Interviewer: The target is a DUF6453 family protein from Phytobacter ursingii, possibly just one domain of it: TGTTIGSCIYYNTITFTGAWTIPSNGVIFASWDNSGVVLERYGNTLYCKKYNDSAIGDPGDGTVTVRVAVFANVRPQPGPGLNYFNAAGECTFSTSSKPFIIQGFYSPSESFQSVNGMIMISTNGWYSNSGNGKGYYMTRRKGLRMSGGNVMVARGSYWGQNYTTYSFNNQDGVLSQLIPVIPNFY

The starting minibinder is: GNDIVDMLELIVISVMQQGNSPENLHNLKQMLKQMLDQFENYDDDDDDDGDDFFGFYDPETKERLKFLLKILENFMDEEEEEEEEKKQ

This is the structural model for those sequences.
């Protein structure tokens, strides 16, 4: 068979400050319990920033212990147990690989809502403000904040400063796309 | 880069292969539509801005999202036909 399904290429509980490189170009799901941080993804990097709504620029790096699961569109890695191979010798199934199962979807909210599972980390919005000046604005991305199995969208990393020839009103947006959730696998 | 579309492609393929619930299929379709709507809203407002804030601001990314949505819609239509045949 030539059909490929998503394979778990990394599963671990990690502790990091500021930034962590996601293995491969995988989709990352996470579960943590720390209301003092916001997690977000940009490129192939998982960022952890302090939760601080009032920061105009960089809120500062946070430290988090987080369970992560990374899936990629690659064949499963063979291991202990049963492994099935196609005629070309490629592994197509392994009992040692965690299954990629979408349990449900979380609707983004800037108030805590319960989530039973590991939630996909991406970028969930923006907050732009004029700071104290004219002719420019400063933008923060939004990520996810999780405590006690509850998740909310929150302001995270500092994106940068842009220039404008017009007056700039503060802008505050949450991306509306639903966020996939996978089961807690241990 | 194109990380968000690569992640969406993996999710779509996995959902299609795993026989997920009709609710999850509907939510995935809605997710893709919401992302396309966001892309079109930004694309309409600013032709000067080369800033790739969310990683899918270019025309190639938009076309890949459209293709993924089409694949999912065709899959859902086929699943509905099979369920209707079973009921008869």
């Amino acid at each position: 068979t030539g059909t490929t399904i998503g394979s778990c290429i990394y599963y671990n509980t990690i502790t990091f400050t500021g930034a962590w490189t996601i293995p491969s170009n995988g989709v990352i799901f996470a579960s943590w319990d720390n209301s003092g941080v916001v997690l977000e993804r940009y490129g192939n990097t998982l960022y952890c920033k302090k939760y601080n709504d009032s920061a105009i620029g960089d809120p500062g790096d946070g430290t988090v212990t987080v369970r992560v699961a990374v899936f990629a569109n690659v064949r499963p890695q063979p291991g202990p147990g049963l492994n099935y191979f196609n005629a070309a010798g490629e592994c197509t199934f392994s009992t040692s690989s965690k299954p990629f199962i979408i349990q449900g979807f979380y609707s983004p909210s800037e108030s805590f809502q319960s989530v039973n599972g590991m939630i996909m980390i991406s970028t969930n919005g923006w907050y732009s403000n004029s700071g104290n000046g004219k002719g420019y604005y400063m933008t923060r991305r939004k990520g996810l904040r999780m405590s006690g199995g509850n998740v909310m969208v929150a302001r995270g990393s500092y994106w940068g400063q842009n220039y404008t020839t017009y007056s700039f009103n503060n802008q505050d947006g949450v991306l509306s796309q639903l966020i996939p959730v996978i089961p807690n696998f241990y | 880069g194109n990380d968000i579309v690569d992640m969406l492609e993996l999710i779509v393929i996995s959902v299609m292969q795993q026989g997920n619930s009709p609710e999850n299929l509907h939510n995935l379709k809605q997710m893709l539509k919401q992302m396309l709507d966001q892309f079109e809203n930004y694309d309409d407002d600013d032709d000067d801005d080369g800033d790739d804030f969310f990683g899918f601001y270019d025309p190639e990314t938009k076309e890949r999202l459209k293709f993924l949505l089409k694949i999912l819609e065709n899959f859902m239509d086929e699943e509905e036909e099979e369920e209707e045949e079973k009921k008869q």

Designer: Every structure and binding outcome here is a prediction, with no measured affinity behind it.

Interviewer: The first candidate changes binder Asn20 to Asp, Asp52 to Tyr and Phe54 to Leu. What happens?

Designer: Predicted binding is reduced, and the starting sequence remains the working design. There, Phe54 rests against target Trp126, while Asn20 and Asp52 only graze target Ile102 and Trp159, respectively. Losing an aromatic partner for Trp126 could matter, but the candidate's placement is too uncertain to show new contacts.

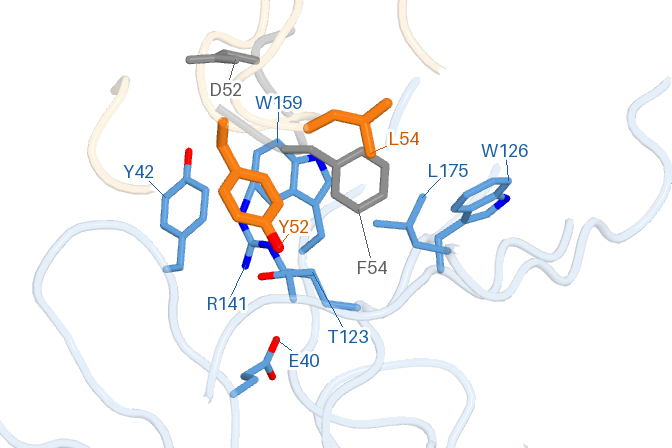
Asp52 to Tyr and Phe54 to Leu, overlaid on the earlier pose near target Trp126 and Trp159, with old side chains gray, new ones orange and target residues blue. In every panel, a dashed line is a polar contact in that particular model; a bond that most other predictions lack is treated as absent in the text.

Interviewer: What about Met7 to Asp with Asn24 to Tyr?

Designer: This is a poorer predicted binder, with no reliable placement. In the first helix, Met7 lies against target Val27 and Arg41. In the second, Asn24 hydrogen-bonds to the backbone of target Ile102 and Gln103. Aspartate may be awkward beside valine, and tyrosine probably cannot reproduce the small amide's bonds. Either could be responsible.

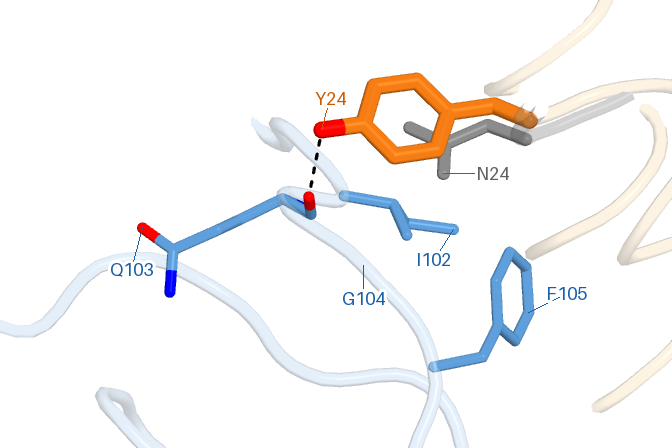
Asn24 to Tyr beside target Ile102, Gln103 and Phe105.

Interviewer: And Ser14 to Tyr with Phe54 to Met?

Designer: The pair reduces predicted binding. Ser14, in the first helix, sits against target Phe100, where tyrosine may be too bulky, and methionine removes the ring beside target Trp126. Both explanations are guesses, since the candidate's position is unresolved.

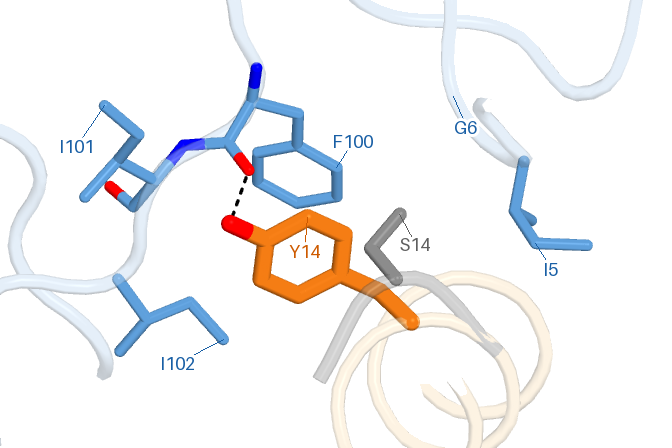
Ser14 to Tyr near target Gly6 and Phe100.

Interviewer: How do Leu10 to Met, Asn24 to Phe and Gln34 to Ser fare?

Designer: They make a poorer predicted binder, without a trustworthy pose. Leu10 nestles among target Gly6, Phe71, Ala72, Asn73 and Phe100, and methionine might fit differently. Phenylalanine cannot make Asn24's side-chain hydrogen bonds, and serine may be too short to reach the backbone of target Leu178 as Gln34 does.

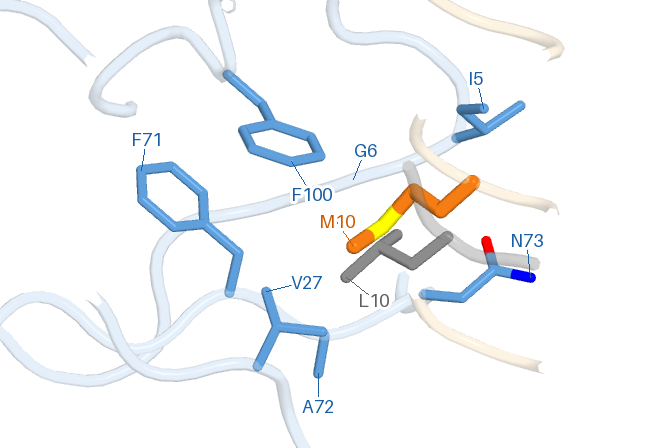
Leu10 to Met among target Val27, Phe71, Ala72, Asn73 and Phe100.

Interviewer: What comes of Gln38 to His with Phe54 to Leu?

Designer: Predicted binding is essentially unchanged, and the working design stays. Gln38, in the second helix, touches target Leu175 and hydrogen-bonds to target Ser176 and Gln177. Whether histidine does likewise is unknown, as the pose is doubtful. The result does suggest that position 54 can do without its ring.

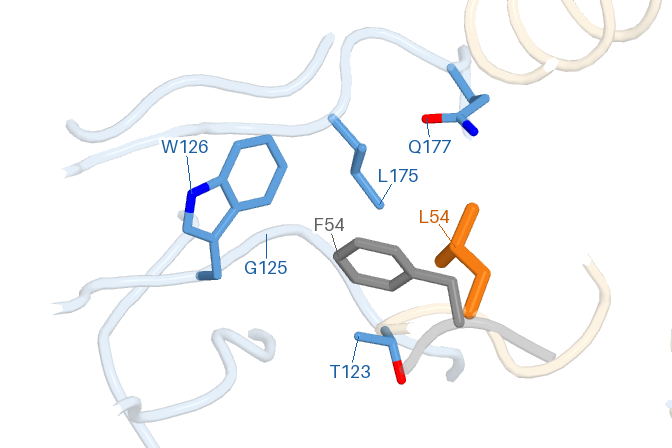
Phe54 to Leu near target Thr123, Trp126 and Leu175.

Interviewer: What does Ser14 to Gly do alone?

Designer: It reduces predicted binding. Glycine removes the side chain touching target Phe100 and tends to loosen helices. Either effect might contribute, though there is no dependable pose to check.

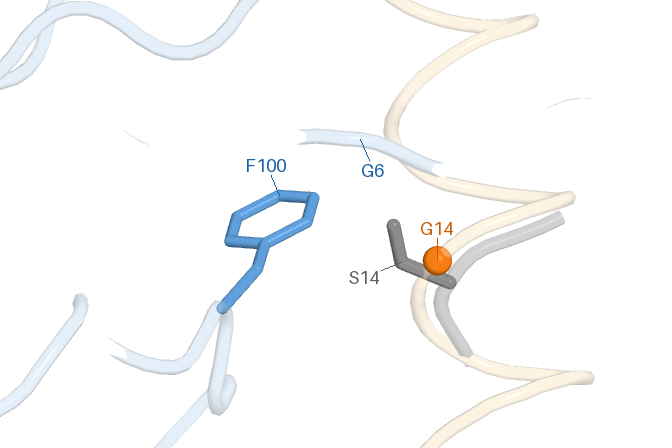
Ser14 to Gly beside target Gly6 and Phe100.

Interviewer: Next come Met35 to Asn, Gln38 to Leu and Tyr42 to Ala.

Designer: Predicted binding is improved, and all three enter the working design. Met35 simply leans on target Gln177, whereas Asn35 adds a hydrogen bond, pairing amide with amide. Leu38 gives up glutamine's hydrogen bonds but offers target Leu175 a hydrophobic partner. Position 42 has no lasting target contact either way. Elsewhere, binder Asn20 gains a hydrogen bond to the backbone of target Ile102, and binder Phe53's backbone gains one to target Arg141. No single substitution can take the credit.

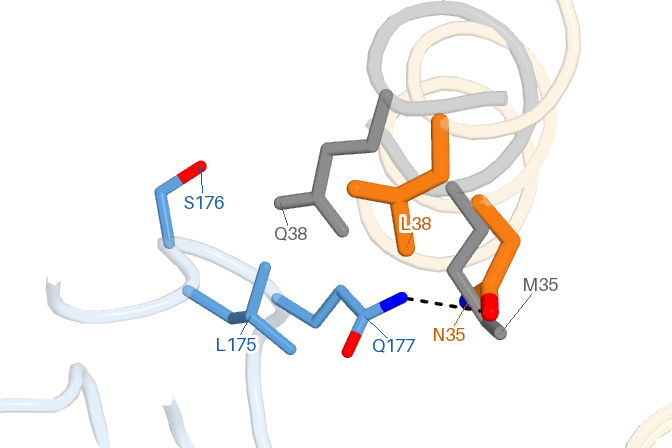
Gln38 to Leu and Met35 to Asn along target Leu175, Ser176 and Gln177.

Interviewer: From there, what about Asn35 to Asp, Asp45 to Thr and Asp52 to Phe?

Designer: This is a much poorer predicted binder, and its placement is uncertain. Aspartate puts a charge where Asn35 bonds to target Gln177, and lacks the amide's hydrogen-bond donor. Loop residue Asp45 has no regular target partner, and Asp52 only brushes target Tyr42, Arg141 and Trp159. Position 35 is a plausible cause, but an unproven one.

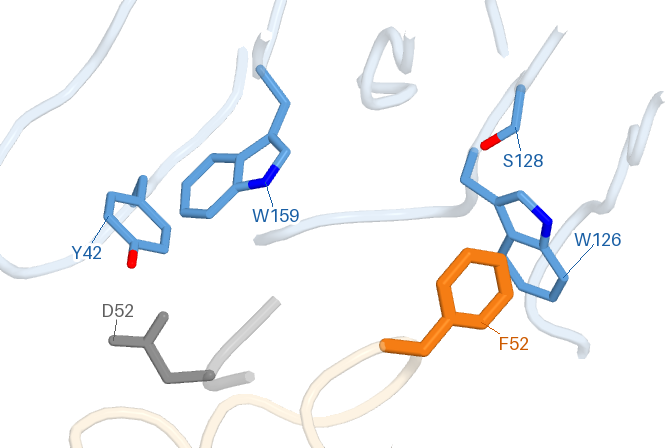
Asp52 to Phe, overlaid on the earlier pose near target Tyr42, Trp126 and Trp159.

Interviewer: And Met7 to Gln with Gly50 to Asp?

Designer: The pair gives a better predicted binder and is carried forward. Gln7 keeps methionine's contact with target Val27, reaches target Met120 and hydrogen-bonds to target Arg41. A long, neutral side chain with a polar tip seems suited to this mixed surface. Binder Ile11 also gains target Val27 and Met120, although the hydrogen bonds from binder Asn35 and Phe53 disappear. Position 50 stays out of steady contact, but an indirect contribution is possible.

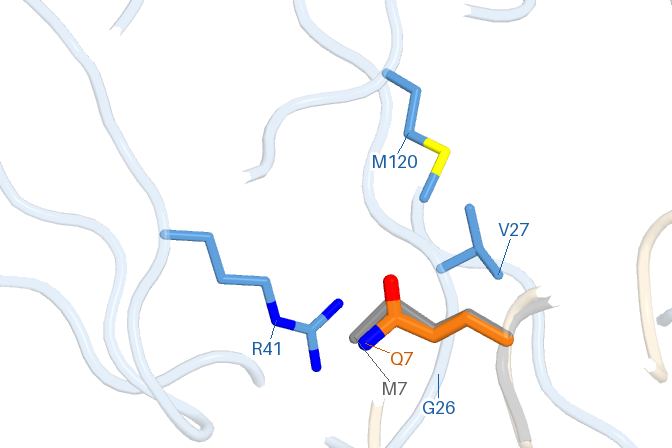
Met7 to Gln among target Val27, Arg41 and Met120.

Interviewer: What happens with Gln34 to Asn and Asn35 to Leu?

Designer: Predicted binding is sharply reduced. In the working design, Gln34 hydrogen-bonds to the backbone of target Ser176 and Leu178, and both binder residues touch target Gln177. Asparagine may fall short of that backbone, while leucine removes a polar partner for Gln177. Without a credible pose, this remains inference.

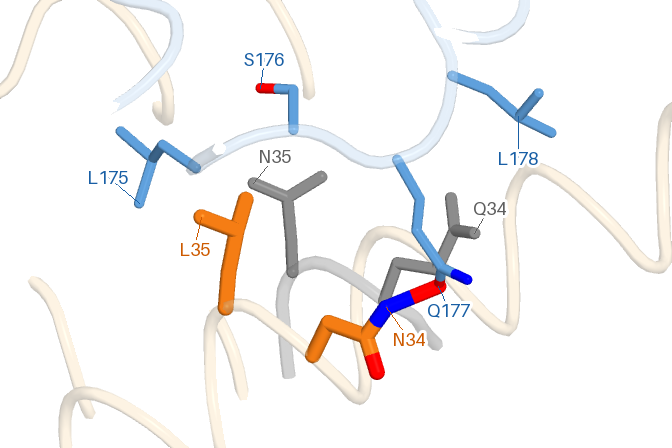
Gln34 to Asn and Asn35 to Leu beside target Ser176, Gln177 and Leu178.

Interviewer: How about Glu9 to Lys?

Designer: The charge reversal yields a poorer predicted binder. Neither side chain holds a contact with the target, yet binder Leu10 loses target Phe100 and binder Ile11 loses target Val27. The first helix may shift, but the contacts don't explain why.

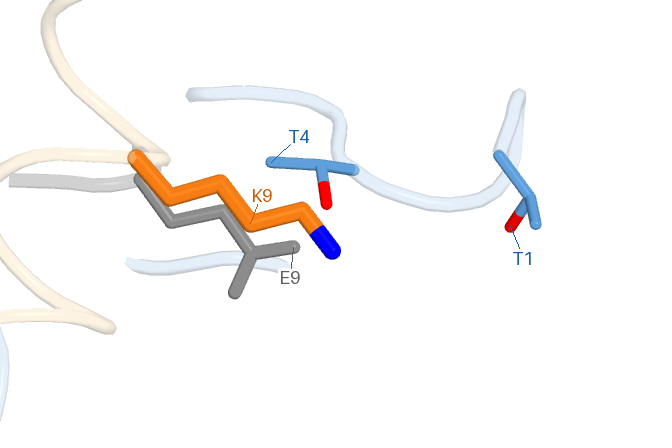
Glu9 to Lys near target Thr1 and Thr4.

Interviewer: And Leu10 to Ile?

Designer: That improves predicted binding, so Ile10 joins the working design. It keeps target Val27, Phe71, Ala72 and Asn73, and trades target Gly6 and Phe100 for Gly26. Elsewhere, binder Asn24 settles against target Ile102, while binder Phe53 leaves target Trp159. Leucine and isoleucine are the same size, so branching nearer the backbone probably suits this patch better.

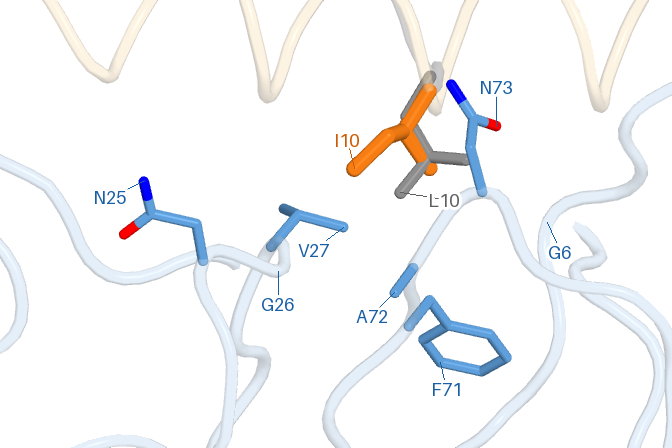
Leu10 to Ile among target Gly26, Val27, Phe71, Ala72 and Asn73.

Interviewer: What do Met31 to Val, Leu38 to Ile and Phe53 to Tyr do?

Designer: Predicted binding is greatly reduced. Met31, in the second helix, spans target Phe105, Leu178 and Pro180, and the shorter valine misses Pro180. Ile38 keeps target Gln177 but loses Leu175. Tyr53 leaves target Trp126 for Trp159 and Thr139, hydrogen-bonding to the latter. Binder Ile11, Asn20 and Leu28 also lose contacts. The new bond apparently cannot offset the thinner hydrophobic packing, though the three effects can't be separated.

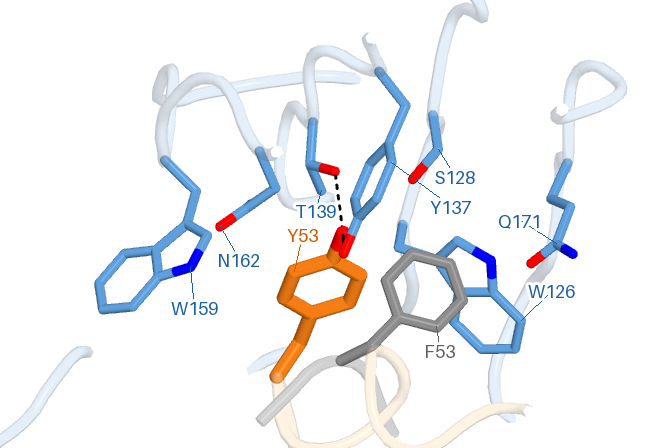
Phe53 to Tyr near target Trp126, Thr139 and Trp159.

Interviewer: What about Ile11 to Thr?

Designer: It makes a far poorer predicted binder. Ile11 lies against target Phe100 and Met120; threonine keeps Phe100 but exchanges Met120 for Ile102. Binder Ile10 loses target Phe71, and binder Asn24 loses its packing against Ile102. Binder Gln7 gains hydrogen bonds to the target backbone and binder Asp3 meets target Arg41, seemingly without compensating. The likely problem is a smaller, hydroxyl-bearing side chain in hydrophobic surroundings.

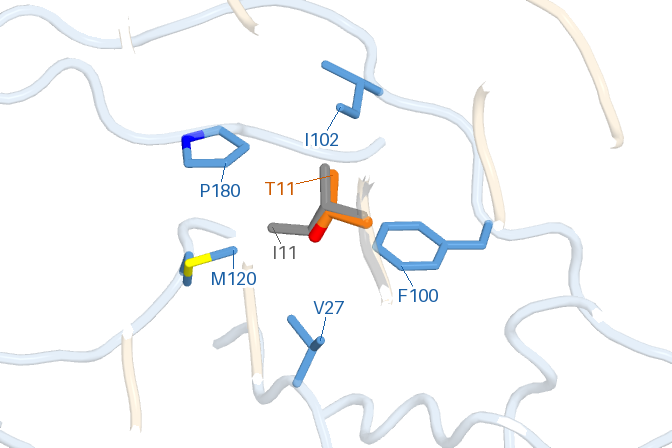
Ile11 to Thr among target Phe100, Ile102 and Met120.

Interviewer: And Ser14 to Gly together with Gln18 to Tyr?

Designer: Predicted binding is improved, and both are kept. Gly14 gives up serine's hydrogen bond to the backbone of target Gly6 and only skims target Phe100. Tyr18 replaces a hydrogen bond to Phe100's backbone with packing against target Pro99 and Phe100, natural partners for an aromatic ring. Binder Ile13, Val15 and Phe53 gain target Ile5, Phe100 and Arg141, respectively, while binder Asn35 stops packing against target Gln177. Gly14 alone reduces predicted binding in the starting design, so tyrosine may drive the gain, but the background differs and Tyr18 is never tested alone.

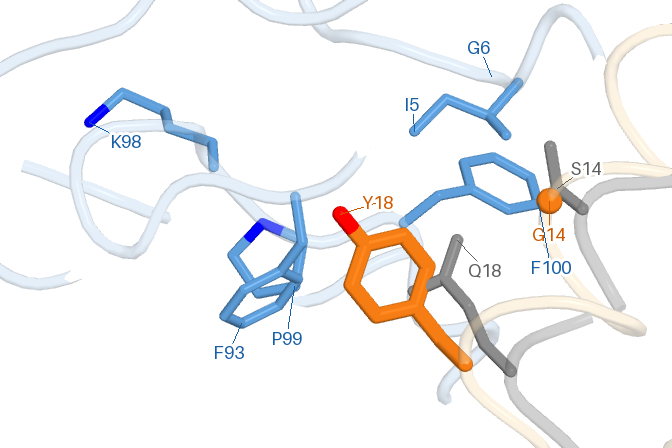
Gln18 to Tyr and Ser14 to Gly around target Pro99 and Phe100.

Interviewer: What does Phe53 to Val do?

Designer: Predicted binding is about the same, and the working design keeps phenylalanine. Its ring lies against target Thr123, Trp126 and Arg141, whereas valine merely grazes target Arg141 and Trp159. Binder Gln17 also loses target Ile5. These loop contacts apparently contribute little.

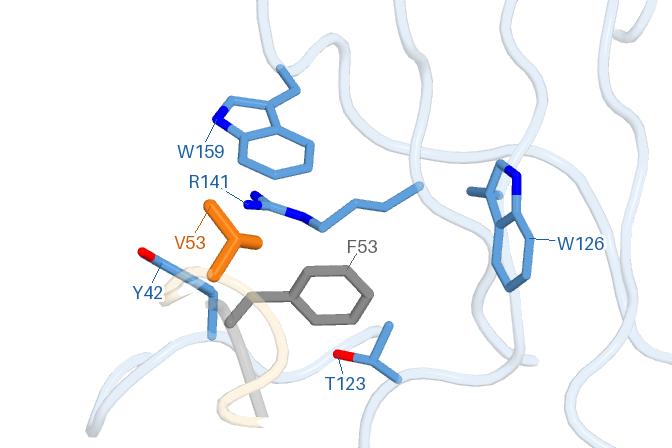
Phe53 to Val near target Thr123, Trp126, Arg141 and Trp159.

Interviewer: Which design is best overall?

Designer: The one carrying Gln7, Ile10, Gly14, Tyr18, Asn35, Leu38, Ala42 and Asp50. It is a far better predicted binder than the start, with a confidently modelled interface: GNDIVDQLEIIVIGVMQYGNSPENLHNLKQMLKQNLDLFENADDDDDDDDDDFFGFYDPETKERLKFLLKILENFMDEEEEEEEEKKQ

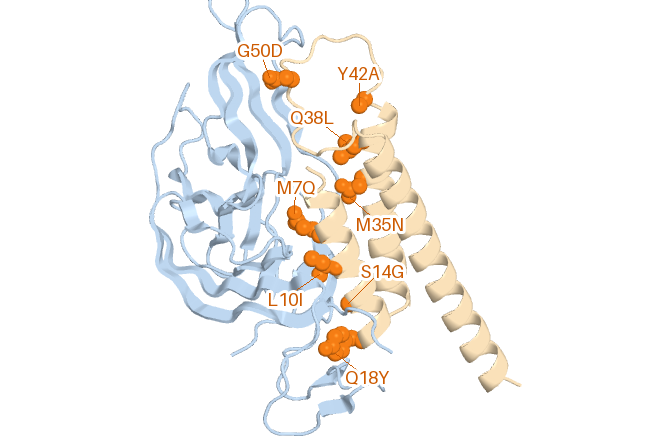
The final complex, with the target pale blue, the binder pale orange and side chains that differ from the start as orange spheres.

Interviewer: So what does this target want from a binder?

Designer: The predictions favor two helices with a hydrophobic center and amides around it. On the first, they favor isoleucine at 10 against target Val27 and Phe71, and at 11 against target Phe100 and Met120; these have the clearest support, from single substitutions. Glutamine at 7 suits target Arg41, and tyrosine at 18, alongside glycine at 14, covers target Pro99 and Phe100.

On the second helix, binder Leu28 and Met31 cover target Phe105, with methionine reaching Pro180, and binder Leu38 meets target Leu175. Binder Asn24, loop residue Asn20 and Gln34 hydrogen-bond to the target backbone, and binder Asn35 bonds to target Gln177. The loop rings at 53 and 54 look more dispensable.

The predictions argue against threonine at 11 and lysine at 9. More tentatively, since these come only in combinations, they disfavor aromatics at 24, shorter side chains at 31 or 34, aspartate at 7 or 35, and leucine at 35.